Changing a nanobody one residue at a time

The target is the Activator of Hsp90 ATPase homologue 1/2-like C-terminal domain-containing protein from Actinomycetes.

Target sequence: MTETTYEVNISRYFDAAPELVYRAFTDPEQLAQWFGPLMFVVPIDTVDVDVRPGGHWKLTMVGKDNPEWRAPINATFTEVVENQLIVGYETAESIPGIEDGTQMSLSIEFIPEGDGTRLELRQGPFPEQMREMSELGWSQSFYKLDALLATPPQFRNTPVEDAS

Starting nanobody, numbered sequentially like the target: EVQLVESGGGLVQPGGSLRLSCAASDYISSMIMIGWYRQAPGKGREFVAAILFFGYIAYADSVKGRFTISRDNSKNTVYLQMNSLRAEDTAVYYCAARPLLDYDRLYWGQGTQVTVSS

Folding the sequences together gives this model.
């Protein structure tokens, strides 16, 4: 019997040129600023990216106030078209509801739209509940990414101050 | 607001097993973290195990290999299977959760007592 699996599909506009959005996914210092749900941070010393087919995309998300909450990502690129497309996979290990050794793919297209970028993200396969969590997690990450991309270039590696 | 109700605590001999349950009032698939902490007499609350976003699992070093966290989404319940129990595992075990959409707050259950003694 084949278990039903799901795929995350996200279409999102960013008010930044495709090369800027693409760089946010491939530059370690930018990744450390925006990636992950809001209660997680990415220590820069965990980020290791080799942007080429067969290269790696590694980082660890760590609980902001809970250092035992560690979520390492160790993905491999399968296709890279500069400023246009990233395809890769992560091999599942010890993830509830997913058989160990399952390749979970991620595909991101950076499509010019007006003066900005239409990001088309596809990720899976997932059990039903994991798909919903993935969508929510991307939503929180993309909130941080919007803030990063709205920051003038001279301030991009500095946290955005709260307007309190 | 998230309500968390633990059950399954009790008295057990060293080397024994117990399974704790945590029923949640909100979808566990919407949690950035749901899991277990424990507090022994005279000590602070310490992390035991959690299911994080995307289903990543974290364990405290002291319980790795002996405890297993799992979930049943159809019952909206998280479990902690505790094997090879030791006297030092004696504590009140608390379910804890942090919703993705209410990330500023860690919600707690009322706790369930686990006592490991001869």
């Amino acid at each position: 019997m084949t278990e039903t699996t799901y795929e995350v599909n996200i279409s999102r506009y960013f008010d930044a040129a495709p090369e800027l959005v693409y760089r946010a996914f491939t530059d370690p210092e930018q990744l450390a600023q925006w990636f992950g749900p809001l209660m997680f941070v990415v220590p820069i010393d965990t980020v290791d990216v080799d942007v080429r087919p067969g290269g790696h995309w590694k980082l660890t998300m760590v609980g902001k106030d809970n250092p035992e909450w560690r979520a390492p990502i160790n993905a491999t690129f399968t296709e890279v078209v500069e400023n246009q497309l990233i395809v890769g996979y992560e091999t599942a290990e010890s993830i509830p509801g997913i058989e160990d050794g399952t390749q979970m793919s991620l595909s991101i297209e950076f499509i010019p739209e007006g003066d900005g970028t239409r990001l088309e993200l596809r990720q899976g396969p997932f059990p039903e509940q994991m798909r919903e969590m993935s969508e929510l997690g991307w939503s929180q990450s993309f909130y941080k990414l919007d803030a990063l991309l709205a920051t003038p270039p001279q301030f991009r590696n500095t946290p955005v101050e709260d307007a309190s | 607001e998230v309500q968390l109700v633990e059950s399954g605590g009790g008295l057990v001999q060293p080397g024994g097993s117990l399974r704790l349950s945590c029923a949640a009032s909100d979808y566990i698939s919407s949690m950035i973290m749901i899991g277990w902490y424990r507090q022994a007499p005279g000590k602070g609350r310490e992390f035991v195990a959690a299911i994080l976003f995307f289903g990543y699992i974290a364990y405290a070093d002291s319980v790795k290999g002996r405890f297993t966290i799992s979930r049943d989404n159809s019952k909206n319940t998280v479990y902690l299977q505790m094997n090879s129990l030791r006297a030092e595992d004696t504590a009140v075990y608390y379910c804890a959760a942090r919703p993705l959409l209410d990330y500023d707050r860690l919600y707690w259950g009322q706790g369930t007592q686990v006592t490991v003694s001869s």

All structures here are computed, and whether binding rises or falls is a prediction that no experiment has checked.

Consider F53A, in the binder's CDR2, where the phenylalanine rests against target residues P37, F40, M61, A71 and M133. Does it raise, lower or preserve binding? It lowers predicted binding, so we keep the starting design as the parent sequence. The variant cannot be placed on the target with confidence. Alanine's methyl group is probably too small to fill this hydrophobic pocket.

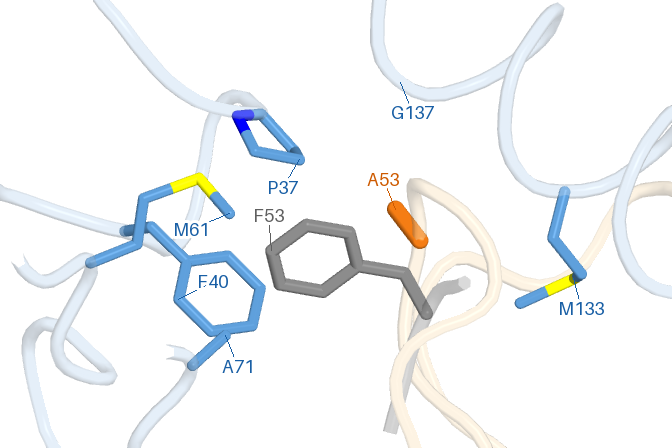
F53A, with the old side chain in gray, the new one in orange and target residues including P37, F40, M61 and M133 in blue. In every panel, a dashed line is a polar contact in that particular model; only those that persist from model to model count as bonds in the text.

Next door, the binder's L52 lies against target W69 and R70. Would an L52K variant outcompete the parent sequence? No, it is predicted to lose, and leucine stays. No reliable bound arrangement emerges, perhaps because lysine gives up a nonpolar contact and brings a positive charge near the target's arginine.

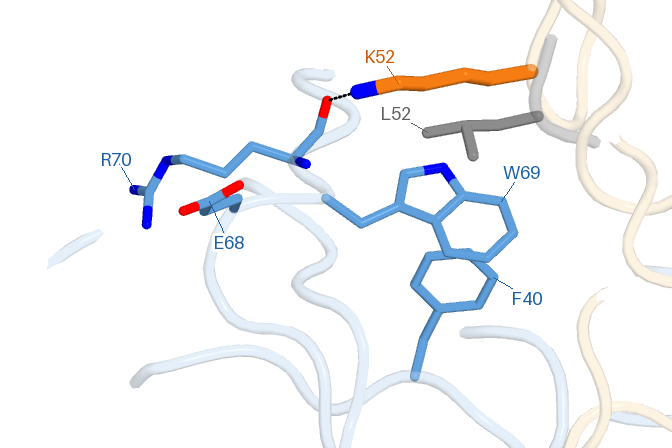
L52K beside target F40, E68, W69 and R70.

The target's W69 also touches M33, in the binder's CDR1. Does M33Q leave affinity intact? No, computed affinity drops, and we keep methionine. Where the variant would sit is uncertain. Glutamine is similar in length, which suggests that its polar amide is a poorer partner for the tryptophan ring.

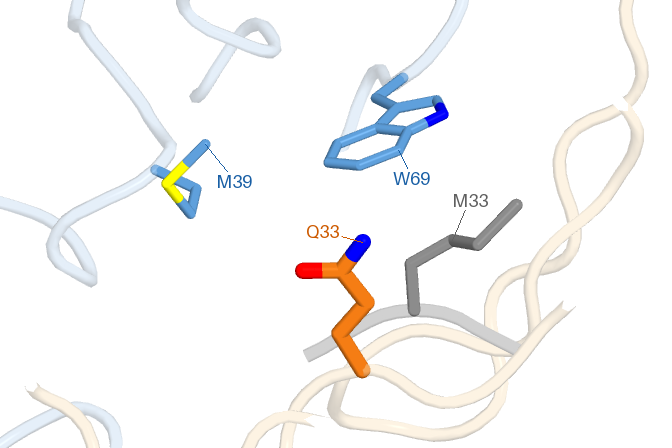
M33Q with target M39 and W69.

In CDR3, L100 contacts target L136 and Q140, and its backbone forms a hydrogen bond to Q140. How would binding shift if the binder took on L100M? It is predicted to strengthen, and the change enters the parent sequence. Methionine keeps those contacts and adds target P37 and M133, while the binder's F54 picks up target F126 and M130. A flexible side chain with longer reach may settle better into this surface.

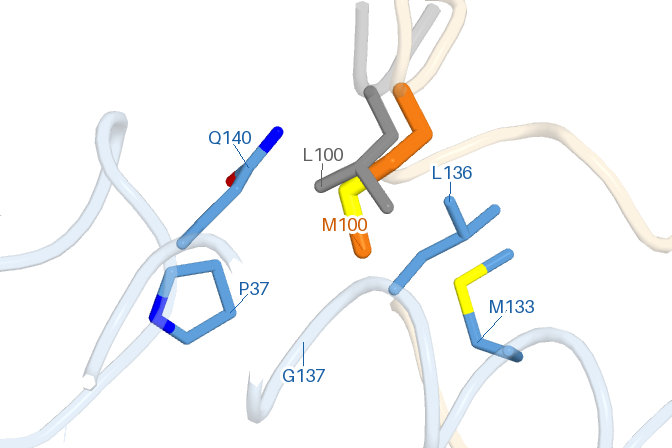
L100M among target P37, M133, L136 and Q140.

Now take Y56K, which replaces a CDR2 tyrosine lying against target M61 and A71. Does binding rise, fall or hold? In the prediction it rises, and we carry K56 forward. Lysine still touches A71, and it adds a hydrogen bond to the backbone of target P72 and a salt bridge with target E90. These polar partners plausibly repay the loss of the ring, though packing also shifts around binder residues L52, F54 and L106.

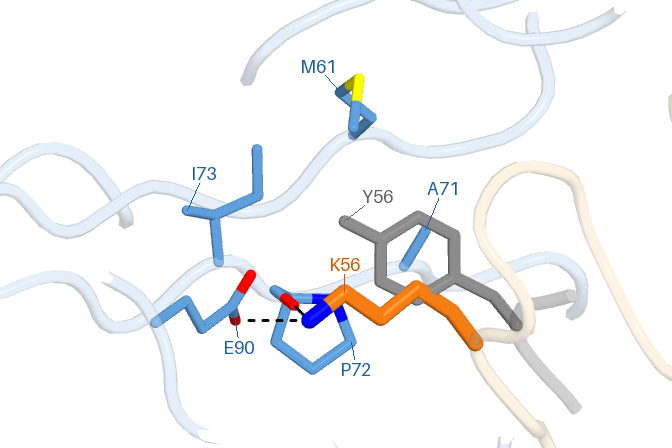
Y56K with target M61, A71, P72 and E90.

Also in CDR2, A58 only grazes target E68 and R70. Would an A58F variant beat the parent sequence to the target? No, it is expected to lose by a wide margin, and we discard it. Modelling finds no convincing complex. The likely trouble is that a phenyl ring needs more room than this site offers.

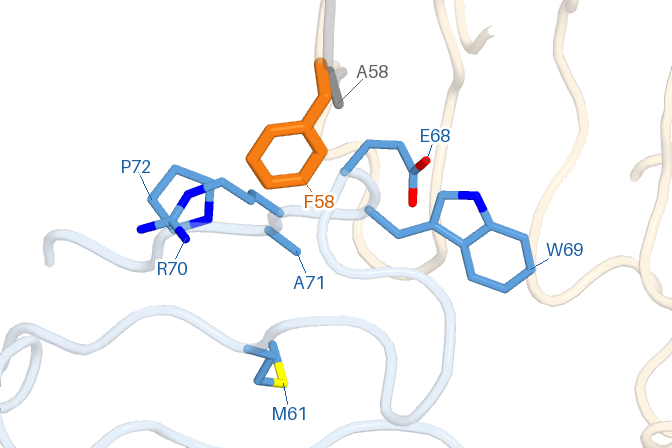
A58F laid onto the parent sequence's pose, near target E68, W69, R70 and A71.

Stay with that alanine and its light contact with target E68 and R70. Does A58S leave affinity where it is? No, predicted affinity actually increases, and S58 joins the parent sequence. Serine forms a hydrogen bond to the backbone of E68. It seems to supply a polar partner while adding very little bulk.

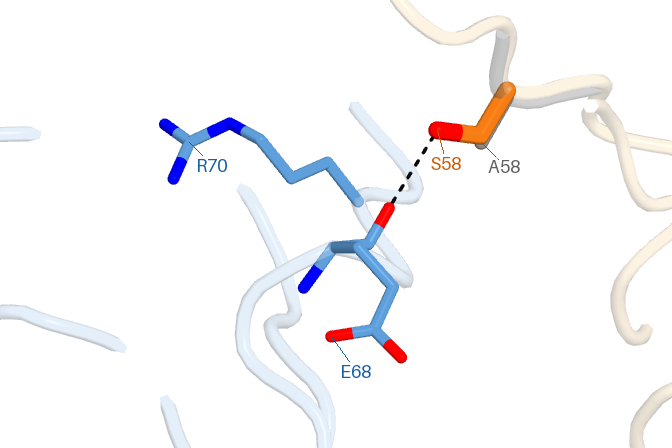
A58S beside target E68 and R70.

In CDR1, Y27 makes no lasting contact with the target. What would Y27W do to binding? The prediction shows essentially no shift, so tyrosine stays. Tryptophan finds no steady partner either, which is probably why the larger ring makes so little difference.

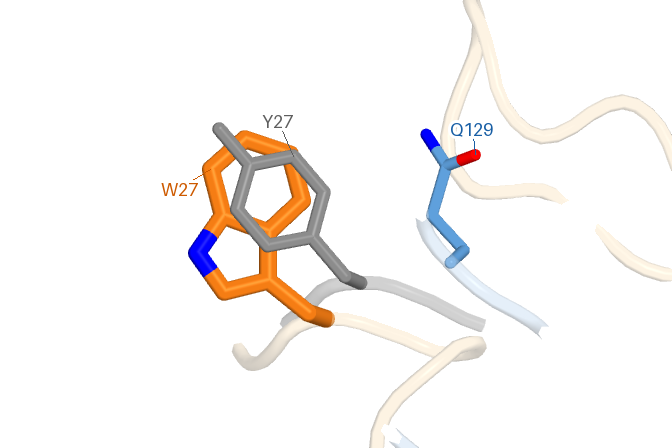
Y27W with target Q129.

Consider Y103H, at a CDR3 tyrosine that leans on target L38 and M39. Does it raise, lower or preserve binding? It lowers predicted binding sharply, and we keep tyrosine. Histidine has no stable hold on the target, and the binder's S29 also loses its contact with target Q129. The smaller, more polar ring apparently cannot cover this hydrophobic patch.

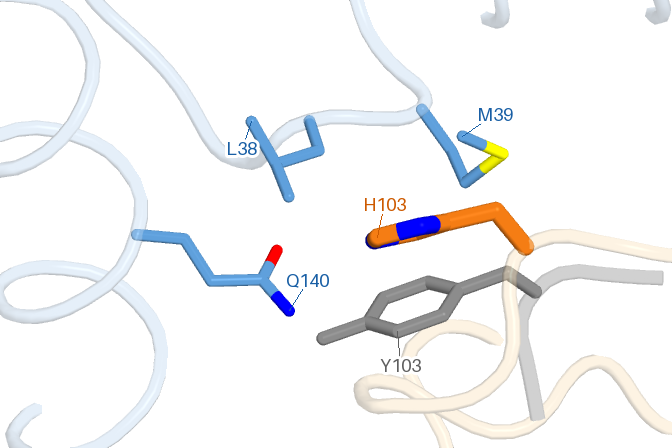
Y103H near target L38, M39 and Q140.

Back in CDR1, I32 nestles against target P37, M39 and F40. Would an I32P variant outcompete the parent sequence? No, it would be expected to lose, and isoleucine remains. Proline holds on to M39 alone, while the binder's Y103 loses touch with that same residue. Proline probably covers less surface, and its rigid backbone may also disturb the loop.

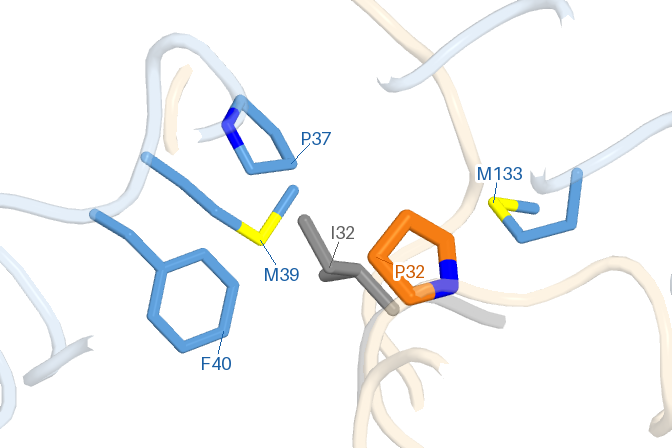
I32P with target P37, M39 and F40.

By this round, F54 in CDR2 has target S134 as its one steady partner. Does F54Y leave affinity intact? Yes, computed affinity is about the same, and the parent sequence stands. Tyrosine rests on S134 just as phenylalanine does, and its added hydroxyl appears to find nothing useful to do.

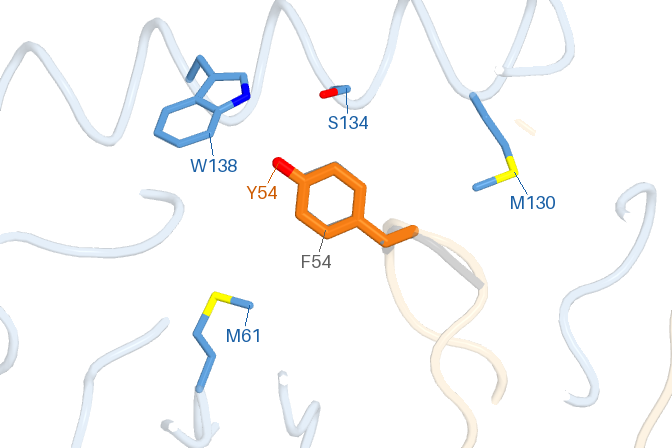
F54Y among target M61, M130, S134 and W138.

Return to the binder's S58, with its hydrogen bond to the backbone of target E68. How would binding shift with S58N? It is predicted to weaken, so serine stays. Asparagine bonds to the backbone of target R70 instead, and the binder's framework Y37 gains packing against E68. A hydrogen bond alone is evidently not enough. Taken with alanine and phenylalanine, this suggests a tight site where serine has the size and reach to fit.

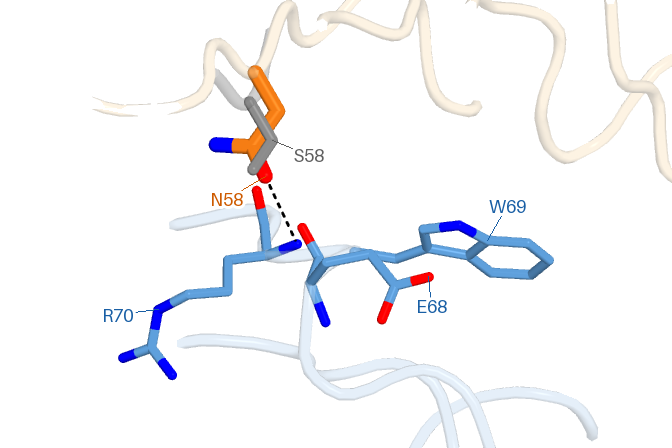
S58N beside target E68, W69 and R70.

Now consider F54L, again replacing the binder phenylalanine that touches target S134. Is binding raised, lowered or preserved? It is raised in the prediction, and L54 goes into the parent sequence. Leucine contacts target M130 as well as S134. A compact aliphatic side chain may suit this helix better than either aromatic ring.

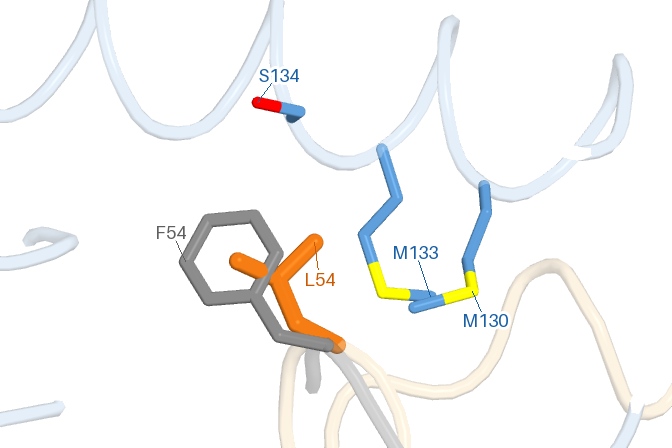
F54L with target M130, M133 and S134.

In CDR1, S30 just brushes target M133. Would an S30L variant win out over the parent sequence? Plausibly not, since they are predicted to be evenly matched, and we keep serine. Leucine skims target Q129, E132 and M133, presumably burying too little surface to matter.

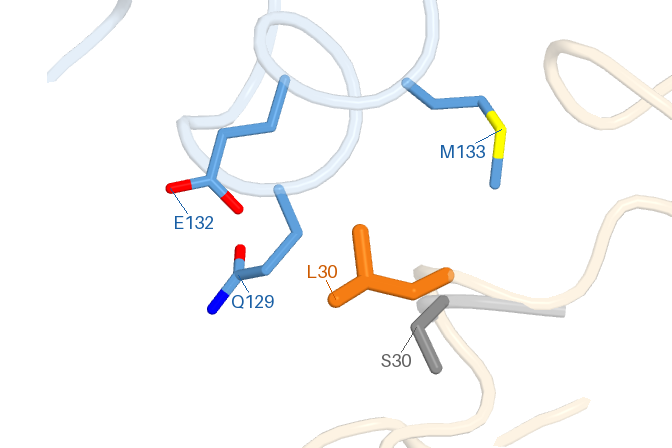
S30L near target Q129, E132 and M133.

The binder's I51, in CDR2, sits against P96 in a target loop. Does affinity survive I51R intact? No, modelled affinity drops, and isoleucine stays. Arginine makes only glancing contact with P96. A long, charged side chain is probably a poor substitute for a compact hydrophobic one against the proline ring.

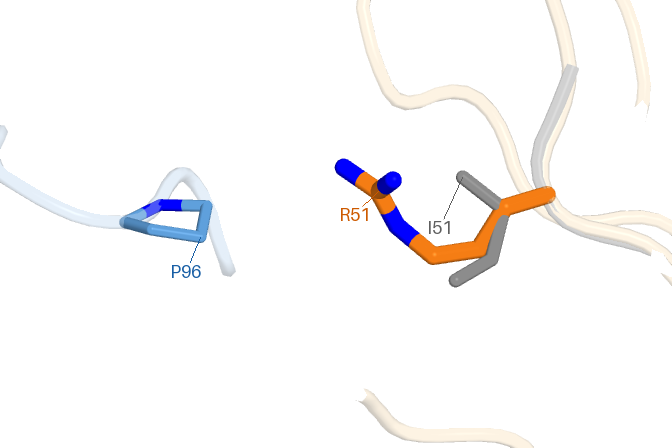
I51R with target P96.

The binder's L54 touches target M130 and S134. How would binding respond to L54I? It is predicted to stay about level, and leucine remains. Isoleucine keeps only S134, while elsewhere binder F53 gains S134 and binder F47 loses target W69. Since M130 can be given up at no clear cost, aliphatic shape may matter more here than that particular contact.

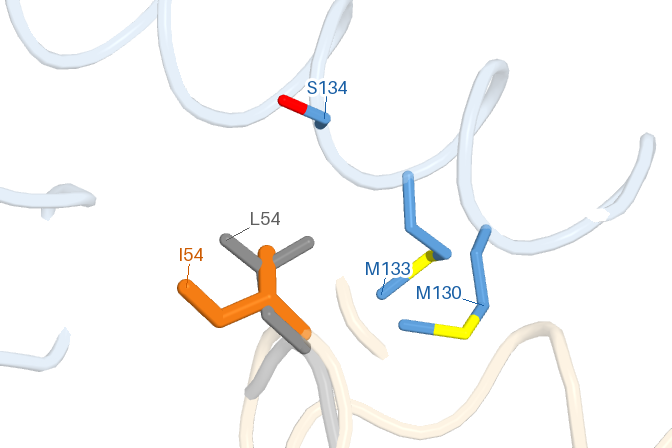
L54I beside target M130, M133 and S134.

Consider M100Q, at the CDR3 methionine that now contacts target P37 and L136. Does it raise, lower or preserve binding? It preserves predicted binding, and the parent sequence is unchanged. Glutamine lies against target M133 and L136 and forms a hydrogen bond to the backbone of M133. Its similar reach, together with that bond, may make up for losing P37.

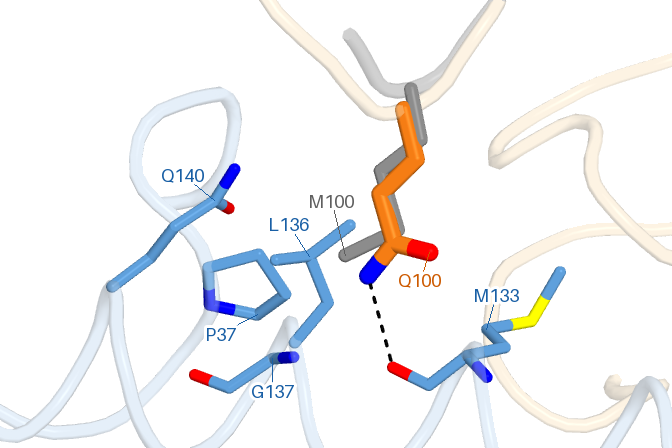
M100Q among target P37, M133, L136 and Q140.

The best design overall carries F54L, Y56K, A58S and L100M. It is predicted to bind far better than the starting nanobody, and its interface is modelled with confidence.

Final sequence: EVQLVESGGGLVQPGGSLRLSCAASDYISSMIMIGWYRQAPGKGREFVAAILFLGKISYADSVKGRFTISRDNSKNTVYLQMNSLRAEDTAVYYCAARPMLDYDRLYWGQGTQVTVSS

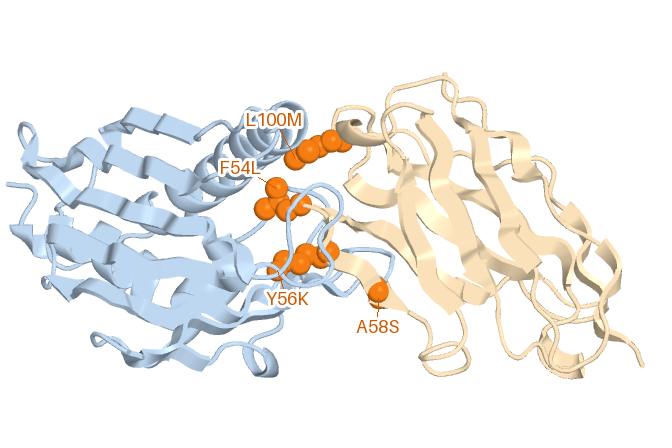
The whole final complex, with the target in pale blue, the binder in pale orange and the side chains that differ from the start as orange spheres.

So what does this target want from a binder? The predictions favor hydrophobic cover for the target loop from P37 to F40, supplied by the binder's I32 and the aromatic rings of F53 and Y103. They also favor nonpolar side chains at binder positions 33 and 52, against target W69, and at 51, against target P96. Along the target helix from M130 to L136, they prefer leucine or isoleucine at binder position 54 and a long, flexible methionine or glutamine at 100.

Polar groups are favored where a partner lies within reach, as with binder K56 at target E90 and the P72 backbone, and binder S58 at the backbone of target E68. The larger side chains tried at binder positions 27 and 30 bring no predicted gain. The predictions argue against shrinking the binder's F53, putting histidine at 103 or proline at 32, bringing positive charge to 51 or 52 or an amide to 33, and crowding position 58 with a side chain larger than serine.